The surface this binder covers is mostly helical, a patch where charged and polar side chains lie among aliphatic and aromatic ones. It belongs to a bacterial four helix bundle protein, and the binder is an antibody Fv. The structures and outcomes here are all computed, so they are plausible estimates rather than measurements.

Target sequence: MKYQRFEDLPVWRAAIDLAVSVYALTAKLNFKGHSDLRDQMERSSVSISNNIAEGFERGTAQELLTFIYIARGSAGELRSMLLFLDRLPDFSDLKSDISNLKSLAESISRQLRSWADSLQNSDIKGQRYLTDKTRQTMQIAREREKFLEELRRSQEENITSSRNSNRQSEM

Starting design: VH: QVQLQQSAAELARPGASVKMSCKASGYTFDVDYIHWIKQRPGQGLEWIGYIILFNGYAEYNQKFRDKTTLTADKSSSTAYMQLSSLTSEDSAVYYCARALGILGVFDYWGQGTLVTVSA VL: QAVVTQESALTTSPGETVTLTCRSSTGAITDGDFVNWVQEKPDHLFTGLIGGAGKKAPGVPARFSGSLIGDKAALTITGAQTEDEAIYFCALWNYTRSVFGGGTKLTVL

Co-folded model of the target and the binder:
């Protein structure tokens, strides 16, 4: 990979710009009395860049793909909250700011999707010499990912499932 | 030295297509947003879109979505723009410019490719 | 669609401070618009000066600064020089769209 550091990635840079802009928005007086919404928006915005960085620091393409999808989920969560703000009278004077942030979140989601697609295509096409080794690695990563509740599903192994007590720290 | 080198001027007939190039050299350009900008004589600048050389992701101005196709060849650090169904309104100088991402600065520009559409 | 408006021309003198402005038809320009300033010199020589949040491109002289003033974006040249005679474009850029202004011809006499 040509990139030495995650801060050189275009989509990471865009995610930081989004997070900075979200914090500028949530600092406005319109958010007085809306602290839960402010906190959720801020967490979602920072999660985008953090998941990109974490995926980048992981050792395999499949781990990177996992964190790219998690980052896309956070971008979608933020966009959902921005659409909600559009419906609130207390935020009607912020329509331009909200529209810009929605557009940026959408662009980041599309960039992440394109990156994920590129990684999946590259893994298939570039594996001729190391196909069996790479296939095995991808298989292991895919099995691990099947347990991730939030972004994938494949929760095959709600190990015996019947989990009415889902309050354990479990994915 | 960072450079964006654009392809030579194009002379075309109405209804034809032209494809121009923007080759990046110097620093690592496959991380950058390569923008395309149109300038008609005596007029300002019109943004067409950008492409990321890293993975070929492109965004378009809606006005140009049916007119233009942006592509990239990562191995040669070259971005391409194709204009289709040419009319006289497509006669312009077309620039590529890079933006560095975070808070985007259009810091380096190509020299421009003149497209002339004549009947 | 936003229309970005700039002064068509301004005249200044060497050593003077001059401010160019940029206005959006859709409302106040904010930090989320990522305002850019680009200089065009003769023979279509384009150079980026200022990016979003007033970030200077490498090598841009200290006399150039970008800011938001009221509802507008502003490019300020503190101590203009004769080589600053050029056309200056502002652009509102986010990662989905850019809109350029019509450009301001700055004359330094």
């Amino acid at each position: 990979m040509k990139y030495q550091r995650f801060e050189d990635l275009p989509v990471w840079r865009a995610a930081i710009d989004l997070a900075v802009s979200v914090y500028a928005l949530t600092a406005k007086l319109n958010f007085k009395g809306h602290s839960d919404l402010r906190d959720q928006m801020e967490r979602s915005s920072v999660s985008i860049s953090n998941n990109i960085a974490e995926g980048f620091e992981r050792g395999t393409a499949q781990e990177l793909l996992t964190f790219i999808y998690i980052a896309r989920g956070s971008a979608g969560e933020l966009r959902s909250m921005l659409l909600f703000l559009d419906r609130l009278p207390d935020f009607s004077d912020l329509k331009s700011d909200i529209s810009n942030l929605k557009s940026l979140a959408e662009s980041i989601s599309r960039q992440l999707r394109s990156w994920a697609d590129s990684l999946q295509n590259s893994d298939i096409k570039g594996q001729r010499y190391l196909t069996d080794k790479t296939r095995q690695t991808m298989q292991i990563a895919r099995e691990r990912e099947k347990f991730l509740e939030e972004l994938r599903r494949s929760q095959e192994e709600n190990i015996t499932s019947s989990r009415n007590s889902n309050r354990q720290s479990e994915m | 030295q960072v450079q964006l080198q654009q392809s030579a001027a194009e002379l075309a007939r109405p209804g034809a297509s032209v494809k121009m190039s923007c080759k990046a050299s110097g620093y690592t350009f496959d991380v950058d947003y390569i923008h395309w900008i149109k300038q008609r004589p005596g007029q300002g600048l019109e943004w067409i879109g950008y492409i990321i050389l890293f993975n070929g992701y492109a965004e378009y101005n809606q006005k140009f979505r049916d007119k233009t196709t942006l592509t990239a060849d990562k191995s040669s650090s070259t971005a391409y723009m194709q204009l289709s169904s040419l009319t006289s309104e497509d006669s312009a100088v077309y620039y590529c410019a890079r933006a560095l991402g975070i808070l985007g600065v259009f810091d380096y520009w190509g020299q421009g490719t003149l497209v002339t559409v004549s009947a | 669609q936003a229309v970005v408006t700039q002064e068509s021309a301004l005249t200044t003198s060497p050593g003077e401070t001059v401010t160019l402005t940029c206005r959006s038809s859709t409302g106040a320009i904010t930090d989320g618009d990522f305002v850019n300033w680009v200089q065009e010199k003769p023979d279509h020589l384009f150079t980026g000066l200022i990016g979003g949040a007033g970030k200077k491109a490498p090598g841009v002289p200290a006399r150039f600064s970008g800011s938001l003033i009221g509802d507008k974006a502003a490019l300020t040249i503190t101590g203009a020089q004769t080589e600053d005679e050029a056309i200056y474009f502002c652009a509102l850029w986010n990662y989905t769209r850019s809109v350029f202004g019509g450009g301001t011809k700055l004359t330094v006499l």

Residues are numbered sequentially along each chain, not by an antibody numbering scheme. Each variant is built on and compared with the parent, the best design up to that point.

Q: What does light-chain T30S/D33E/T96R do to the starting design?

A: It is predicted to destabilize the complex greatly and is discarded. In the parent, light-chain Thr30 and Asp33 hydrogen-bond to target Asp97 and Asn100 respectively, while light-chain Thr96 rests against target Ser103 and Ser107. The variant has no reliable modelled pose, so its contacts are unknown, though the new arginine might be repelled by target Arg110.

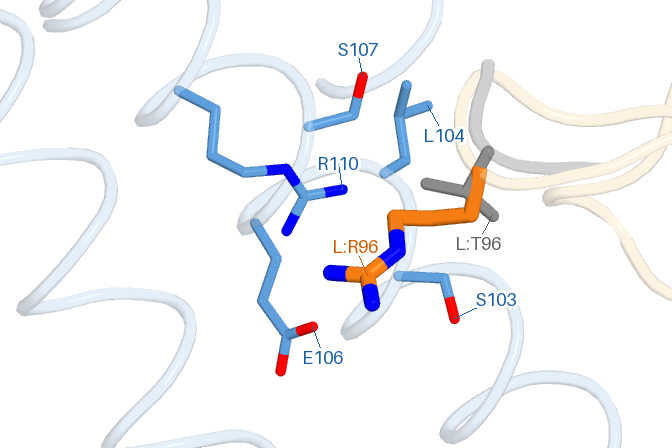
Light-chain T96R is overlaid on the parent's pose near target Ser103, Ser107 and Arg110, with the old side chain gray, the new one orange and target residues blue. Throughout, dashed lines are the polar contacts of just the one model drawn; the text counts only contacts that most of the models share.

Q: How does heavy-chain Y33F/Y50K with light-chain G32I fare?

A: The predicted loss is large, and the parent stays. Heavy-chain Tyr33 hydrogen-bonds to target Gln111 and the backbone of target Pro10, and heavy-chain Tyr50 to target Ser107. Light-chain Gly32 only grazes the target. Removing the tyrosine hydroxyls may be costly, but the variant cannot be placed well enough to tell.

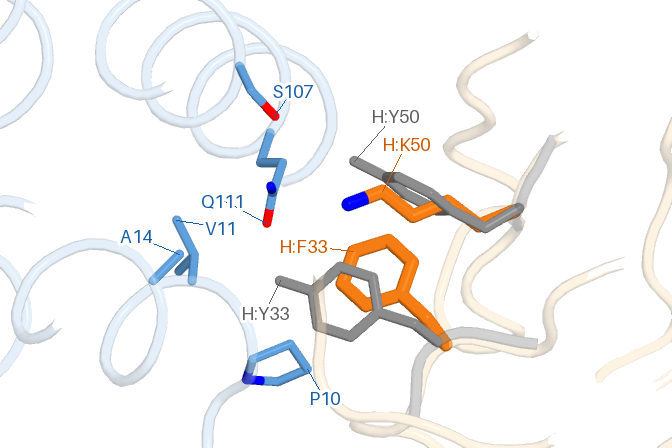
Heavy-chain Y33F/Y50K is overlaid on the parent's pose beside target Pro10, Ser107 and Gln111.

Q: What follows from heavy-chain V31L/Y57Q?

A: It underperforms badly in silico and is dropped. Heavy-chain Val31 sits against target Tyr3 and Pro10. Heavy-chain Tyr57 lies across target Arg110, Gln111 and Ser114, hydrogen-bonding to the arginine. The new pose is uncertain, but glutamine lacks that broad ring, and leucine may crowd the valine's site.

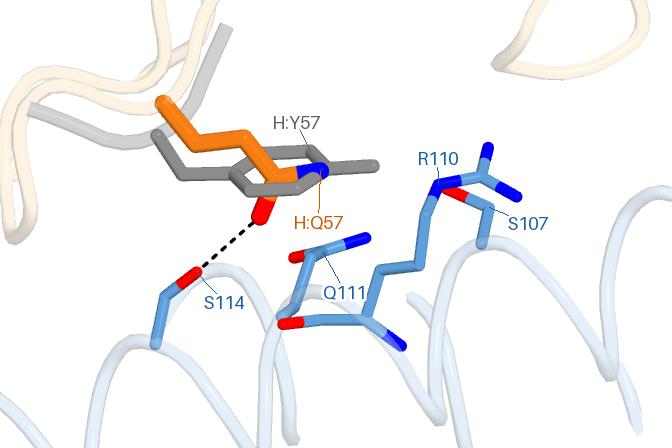
Heavy-chain Y57Q is shown with target Arg110, Gln111 and Ser114.

Q: What about heavy-chain Y57F with light-chain T30N?

A: The pair is computed to be very unfavorable and is not kept. Phenylalanine retains the ring but lacks the hydroxyl that presumably bonds to target Arg110. Asparagine may fit target Asp97 less well than threonine does. No dependable pose emerges, and either substitution could be responsible.

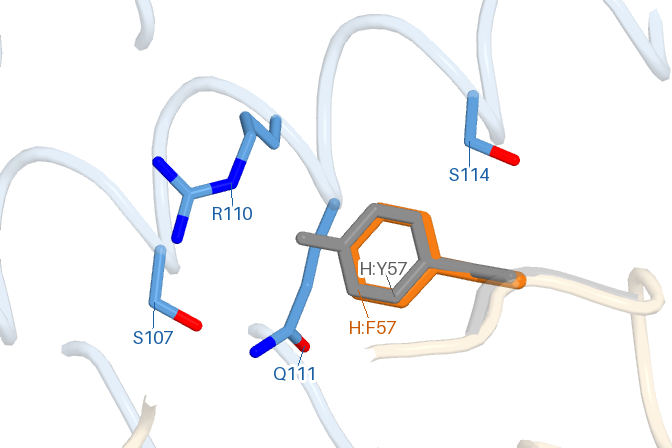
Heavy-chain Y57F is superimposed on the parent's pose by target Arg110, Gln111 and Ser114.

Q: What happens with heavy-chain Y33Q/F54I and light-chain Y95R?

A: They are predicted to be very harmful, so the parent stands. Heavy-chain Tyr33 had covered target Pro10 and Gln111, and heavy-chain Phe54 had met target Tyr3 and Trp115. Light-chain Tyr95 had lain against target Ala14, Asp17 and Leu104. Losing so much aromatic surface may be why the variant finds no clear position.

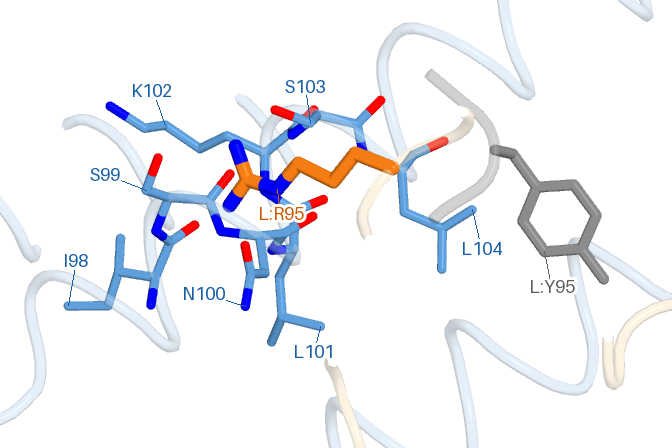
Light-chain Y95R is laid onto the parent's pose near target Asn100, Ser103 and Leu104.

Q: How does heavy-chain L100D/G101R with light-chain D33H compare?

A: It brings a large predicted loss and is set aside, its pose unresolved. In the parent, the backbone of heavy-chain Leu100 hydrogen-bonds to target Arg13, which heavy-chain Gly101 brushes. Replacing that glycine with arginine could force bulk and like charge against it. The histidine may also disturb the light-chain bond to target Asn100.

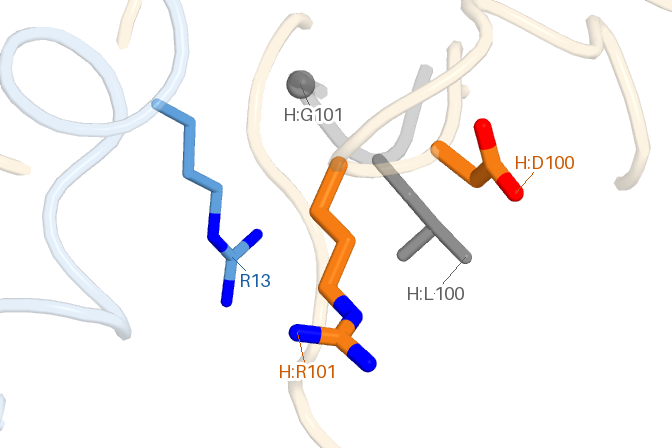
Heavy-chain L100D/G101R is shown with target Arg13.

Q: What is the effect of heavy-chain Y50R/L103F?

A: It is predicted to destabilize the complex severely, and neither substitution is retained. Heavy-chain Leu103 leans on target Asp17 and hydrogen-bonds to it through the backbone. A rigid phenyl ring might displace that backbone, and arginine may not reproduce the bond from heavy-chain Tyr50 to target Ser107. There is no trustworthy pose to check either idea.

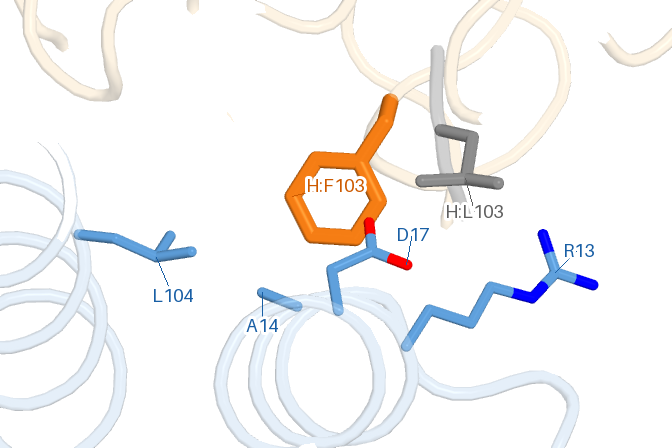
Heavy-chain L103F is overlaid on the parent's pose near target Arg13, Asp17 and Leu104.

Q: Where does heavy-chain Y57F/E59R with light-chain F34T lead?

A: The result is computed to be strongly unfavorable, leaving the parent in place. Heavy-chain Glu59 forms a salt bridge with target Arg110, so reversing its charge probably creates repulsion. Threonine also offers less surface than light-chain Phe34, which contacts target Asp17 and Leu104. The variant's own contacts are undetermined.

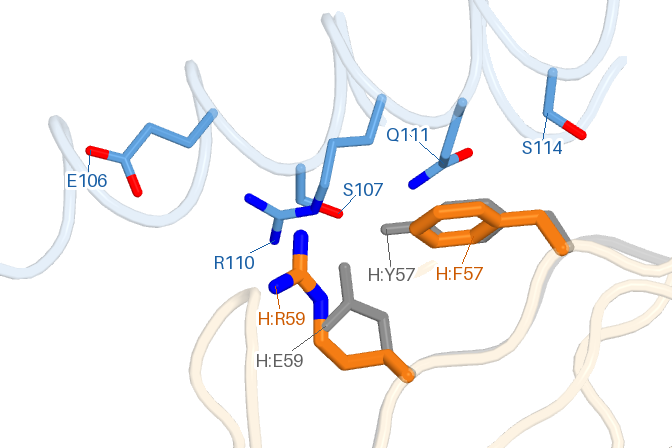
Heavy-chain Y57F/E59R is laid onto the parent's pose around target Arg110 and Gln111.

Q: What comes of heavy-chain Y33K/Y57Q with light-chain G32Q?

A: This variant underperforms by a wide margin in silico and is discarded. Flexible polar side chains replace the tyrosine rings that both contact target Gln111, plausibly loosening the packing there. With no settled pose, the part played by the light-chain glutamine is unknown.

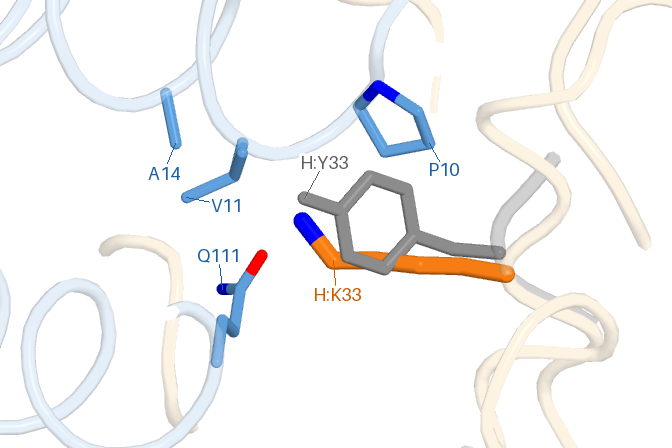
Heavy-chain Y33K is superimposed on the parent's pose beside target Pro10 and Gln111.

Q: And heavy-chain E59M with light-chain G32A/Y95F?

A: The combination is predicted to be very harmful and is dropped. Methionine cannot form the salt bridge to target Arg110. Phenylalanine lacks the hydroxyl through which light-chain Tyr95 presumably bonds to target Asp17, while alanine adds only a methyl group. The lost charge is a reasonable suspect, but the pose is too uncertain to say more.

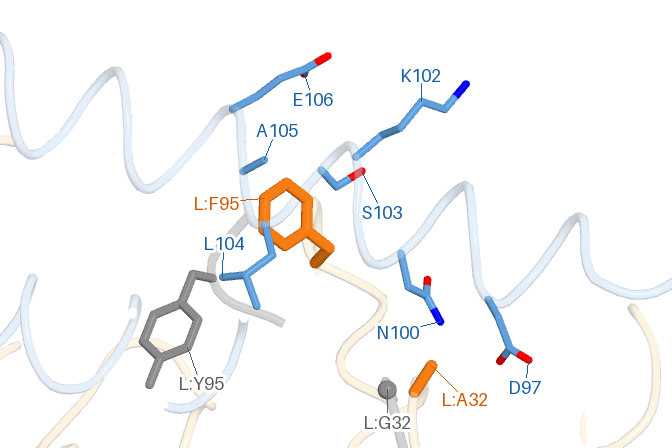
Light-chain G32A/Y95F is overlaid on the parent's pose near target Asp97, Asn100 and Leu104.

Q: How does heavy-chain I52L/E59Y turn out?

A: A large predicted loss keeps the parent unchanged. Heavy-chain Ile52 nestles against target Gln111, and leucine branches differently. Tyrosine removes the negative charge facing target Arg110. Like the earlier replacements of heavy-chain Glu59, this one yields no convincing pose, which suggests that the salt bridge matters without isolating it.

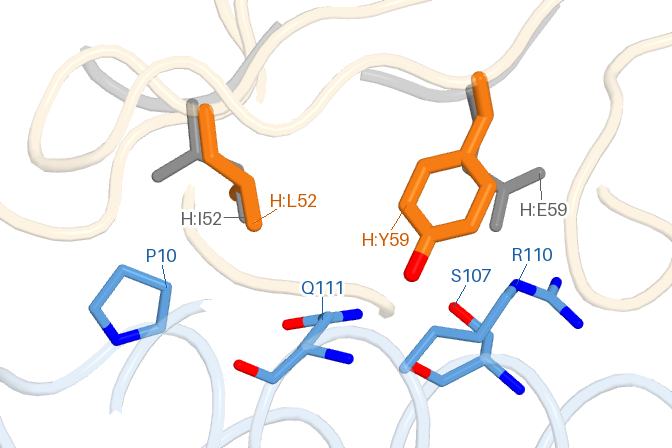
Heavy-chain I52L/E59Y is laid onto the parent's pose by target Pro10, Arg110 and Gln111.

Q: What does heavy-chain D30Y/G101R with light-chain Y95T do?

A: It is computed to be highly unfavorable and is not carried forward. Heavy-chain Asp30 only skims target Tyr3, as heavy-chain Gly101 does target Arg13 and Asp17. Large replacements might not fit there, and threonine gives up the ring of light-chain Tyr95. Where the variant would sit remains unclear.

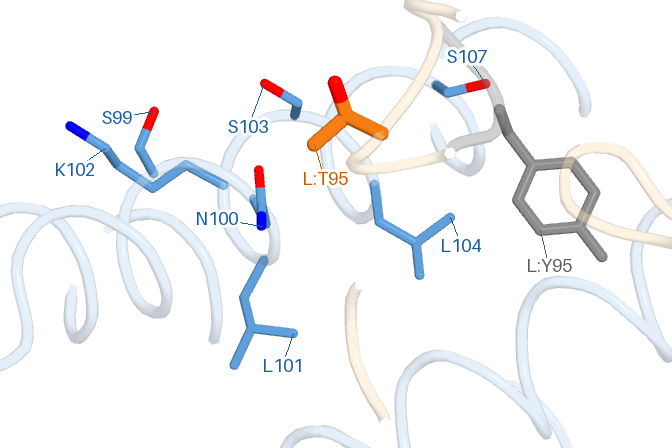
Light-chain Y95T is superimposed on the parent's pose near target Ser103, Leu104 and Ser107.

Q: What about heavy-chain L100Y with light-chain G32L/A53F?

A: It is predicted to stabilize the complex greatly and becomes the parent. Where glycine hardly reached the target, light-chain Leu32 fits against target Ser21, Asp97 and Leu101, and its backbone hydrogen-bonds to target Asn100. Light-chain Phe53 covers target Val20 and Ala24, whereas alanine made no steady contact.

Heavy-chain Tyr100 loses the leucine's backbone bond to target Arg13, but heavy-chain Asp32 gains a salt bridge to that arginine. Heavy-chain Phe54 picks up target Leu9, while light-chain Phe34 leaves target Leu104. Burying more nonpolar surface is a likely explanation, although no single substitution can be credited.

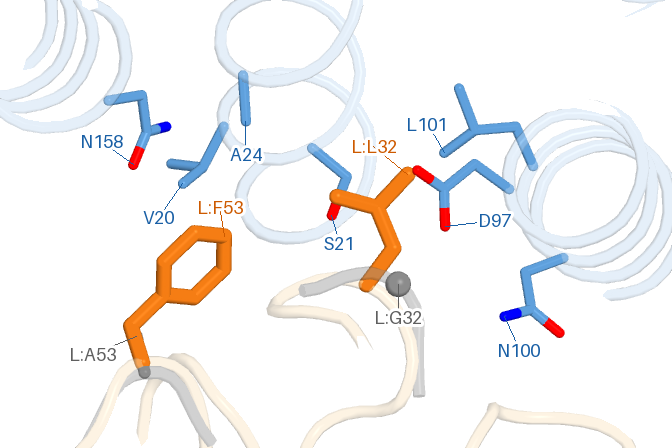
Light-chain G32L/A53F is shown near target Val20, Ser21, Ala24 and Leu101, with the old binder laid onto the new pose.

Q: How does heavy-chain F29N/F54M/I102Y fare?

A: It underperforms in silico and is not kept. The pose shifts, and heavy-chain Met54 retains only target Trp115, where phenylalanine also reached target Tyr3, Leu9 and Pro10. Heavy-chain Tyr102 trades the isoleucine's packing against target Ile16 for glancing contact with target Arg13 and Asp17. Heavy-chain Asn29 now meets target Met1, apparently too little to compensate.

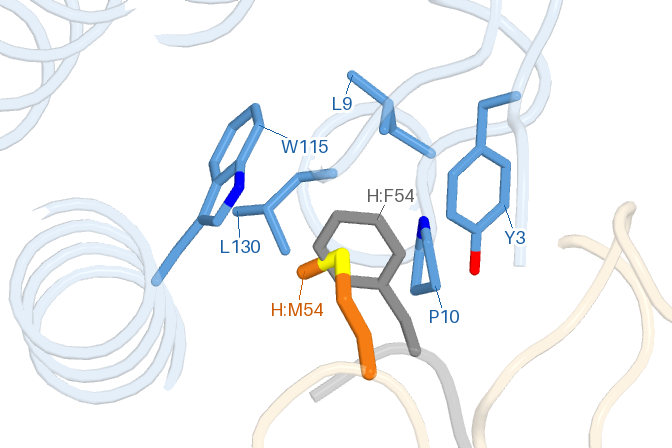
Heavy-chain F54M is shown with target Tyr3, Leu9, Pro10 and Trp115.

Q: What happens with heavy-chain F29L and light-chain T96D?

A: The pair gives a predicted gain and becomes the new parent. Direct contacts do not explain it: heavy-chain Leu29 loses a faint touch on target Asp8, and light-chain Asp96 only brushes target Ser103, where threonine had packed. The pose shifts, however, bringing heavy-chain Ile102 against target Ala14 and Leu104, and heavy-chain Leu103 against target Asp17. Light-chain Tyr95 lets go of target Ala14 and Asp17. The benefit may come from this rearrangement, or from placing negative charge in the neighborhood of target Arg110.

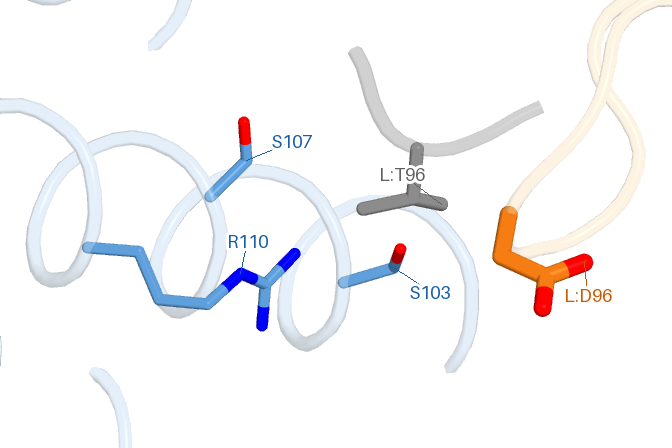
Light-chain T96D is shown with target Ser103, Ser107 and Arg110.

Q: What is the effect of heavy-chain L103M with light-chain D33R?

A: It is predicted to be very harmful, and the parent stays. Light-chain Asp33 now lies close to the like-charged target Asp97, so arginine might seem a better match, yet no credible pose results. The arginine may be too long, or methionine may unsettle the packing and backbone bond between heavy-chain Leu103 and target Asp17.

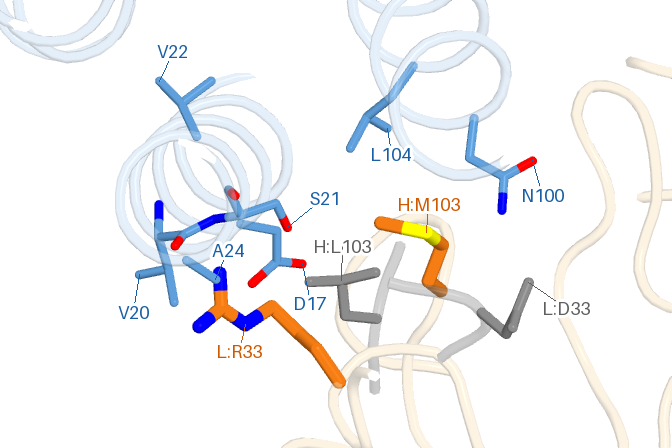
Light-chain D33R and heavy-chain L103M are overlaid on the parent's pose near target Asp17, Ser21 and Asn100.

Q: What follows from heavy-chain V31T/Y57V with light-chain W93R?

A: The set is computed to be strongly unfavorable and is discarded. Threonine adds polarity where heavy-chain Val31 meets target Tyr3, and valine is probably too short to span target Arg110, Gln111 and Ser114. Light-chain Trp93 bonds to target Asn100 through its backbone, so its ring may help by shaping the loop. The variant cannot be positioned reliably.

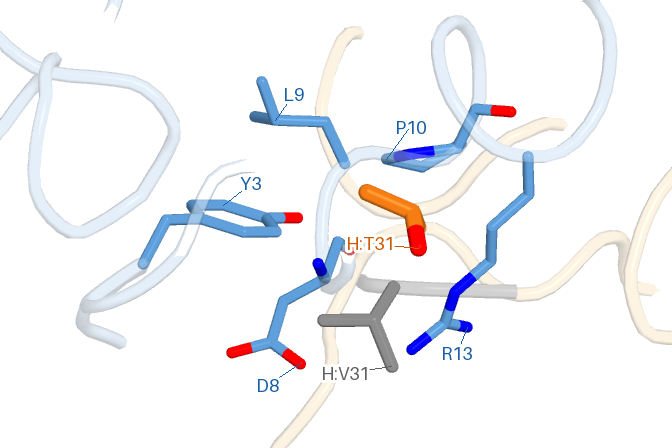
Heavy-chain V31T is laid onto the parent's pose beside target Tyr3 and Pro10.

The best design overall carries heavy-chain F29L/L100Y and light-chain G32L/A53F/T96D. It far outperforms the start in silico, although its interface is predicted with only moderate confidence.

Final design: VH: QVQLQQSAAELARPGASVKMSCKASGYTLDVDYIHWIKQRPGQGLEWIGYIILFNGYAEYNQKFRDKTTLTADKSSSTAYMQLSSLTSEDSAVYYCARAYGILGVFDYWGQGTLVTVSA VL: QAVVTQESALTTSPGETVTLTCRSSTGAITDLDFVNWVQEKPDHLFTGLIGGFGKKAPGVPARFSGSLIGDKAALTITGAQTEDEAIYFCALWNYDRSVFGGGTKLTVL

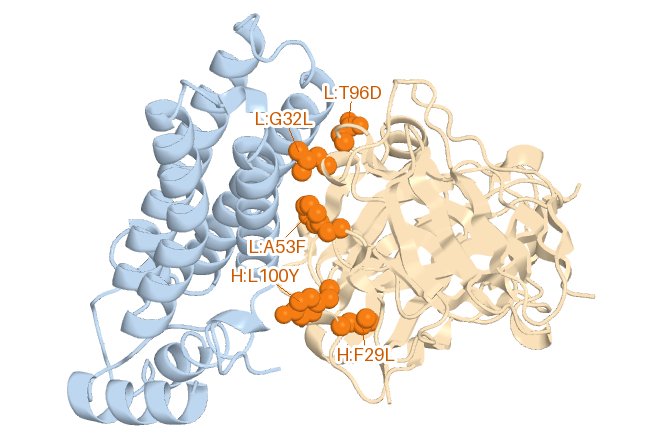
The whole final complex is shown with the target pale blue, the binder pale orange and side chains that differ from the start as orange spheres.

What this target wants has to be inferred, since every substitution comes with others. The predictions favor aromatic side chains around target Pro10 and Gln111: heavy-chain Tyr33, Tyr50 and Tyr57 supply hydrogen bonds, and heavy-chain Phe54 spans target Tyr3, Pro10 and Trp115. Branched nonpolar heavy-chain Val31 and Ile52 fill in beside them. They also favor acids opposite the target's arginines, with heavy-chain Glu59 at target Arg110 and heavy-chain Asp32 at target Arg13. In the final model, heavy-chain Tyr100 also rests on and hydrogen-bonds to the latter arginine.

Further along the helices, the predictions favor aliphatic heavy-chain Ile102 and Leu103, whose backbones bond to target Asp17, and aromatic light-chain Trp93 and Tyr95, whose backbones bond to target Asn100. Light-chain Thr30 provides a small polar partner for target Asp97. Hydrophobic bulk at light-chain Leu32 and Phe53 extends the interface over target Val20, Ala24, Leu25 and Leu101. On this computed evidence, the changes to avoid are stripping rings or hydroxyls from the contacting aromatics, removing the charge of heavy-chain Glu59, and introducing arginine or lysine at the interface, which accompanies a large predicted loss every time.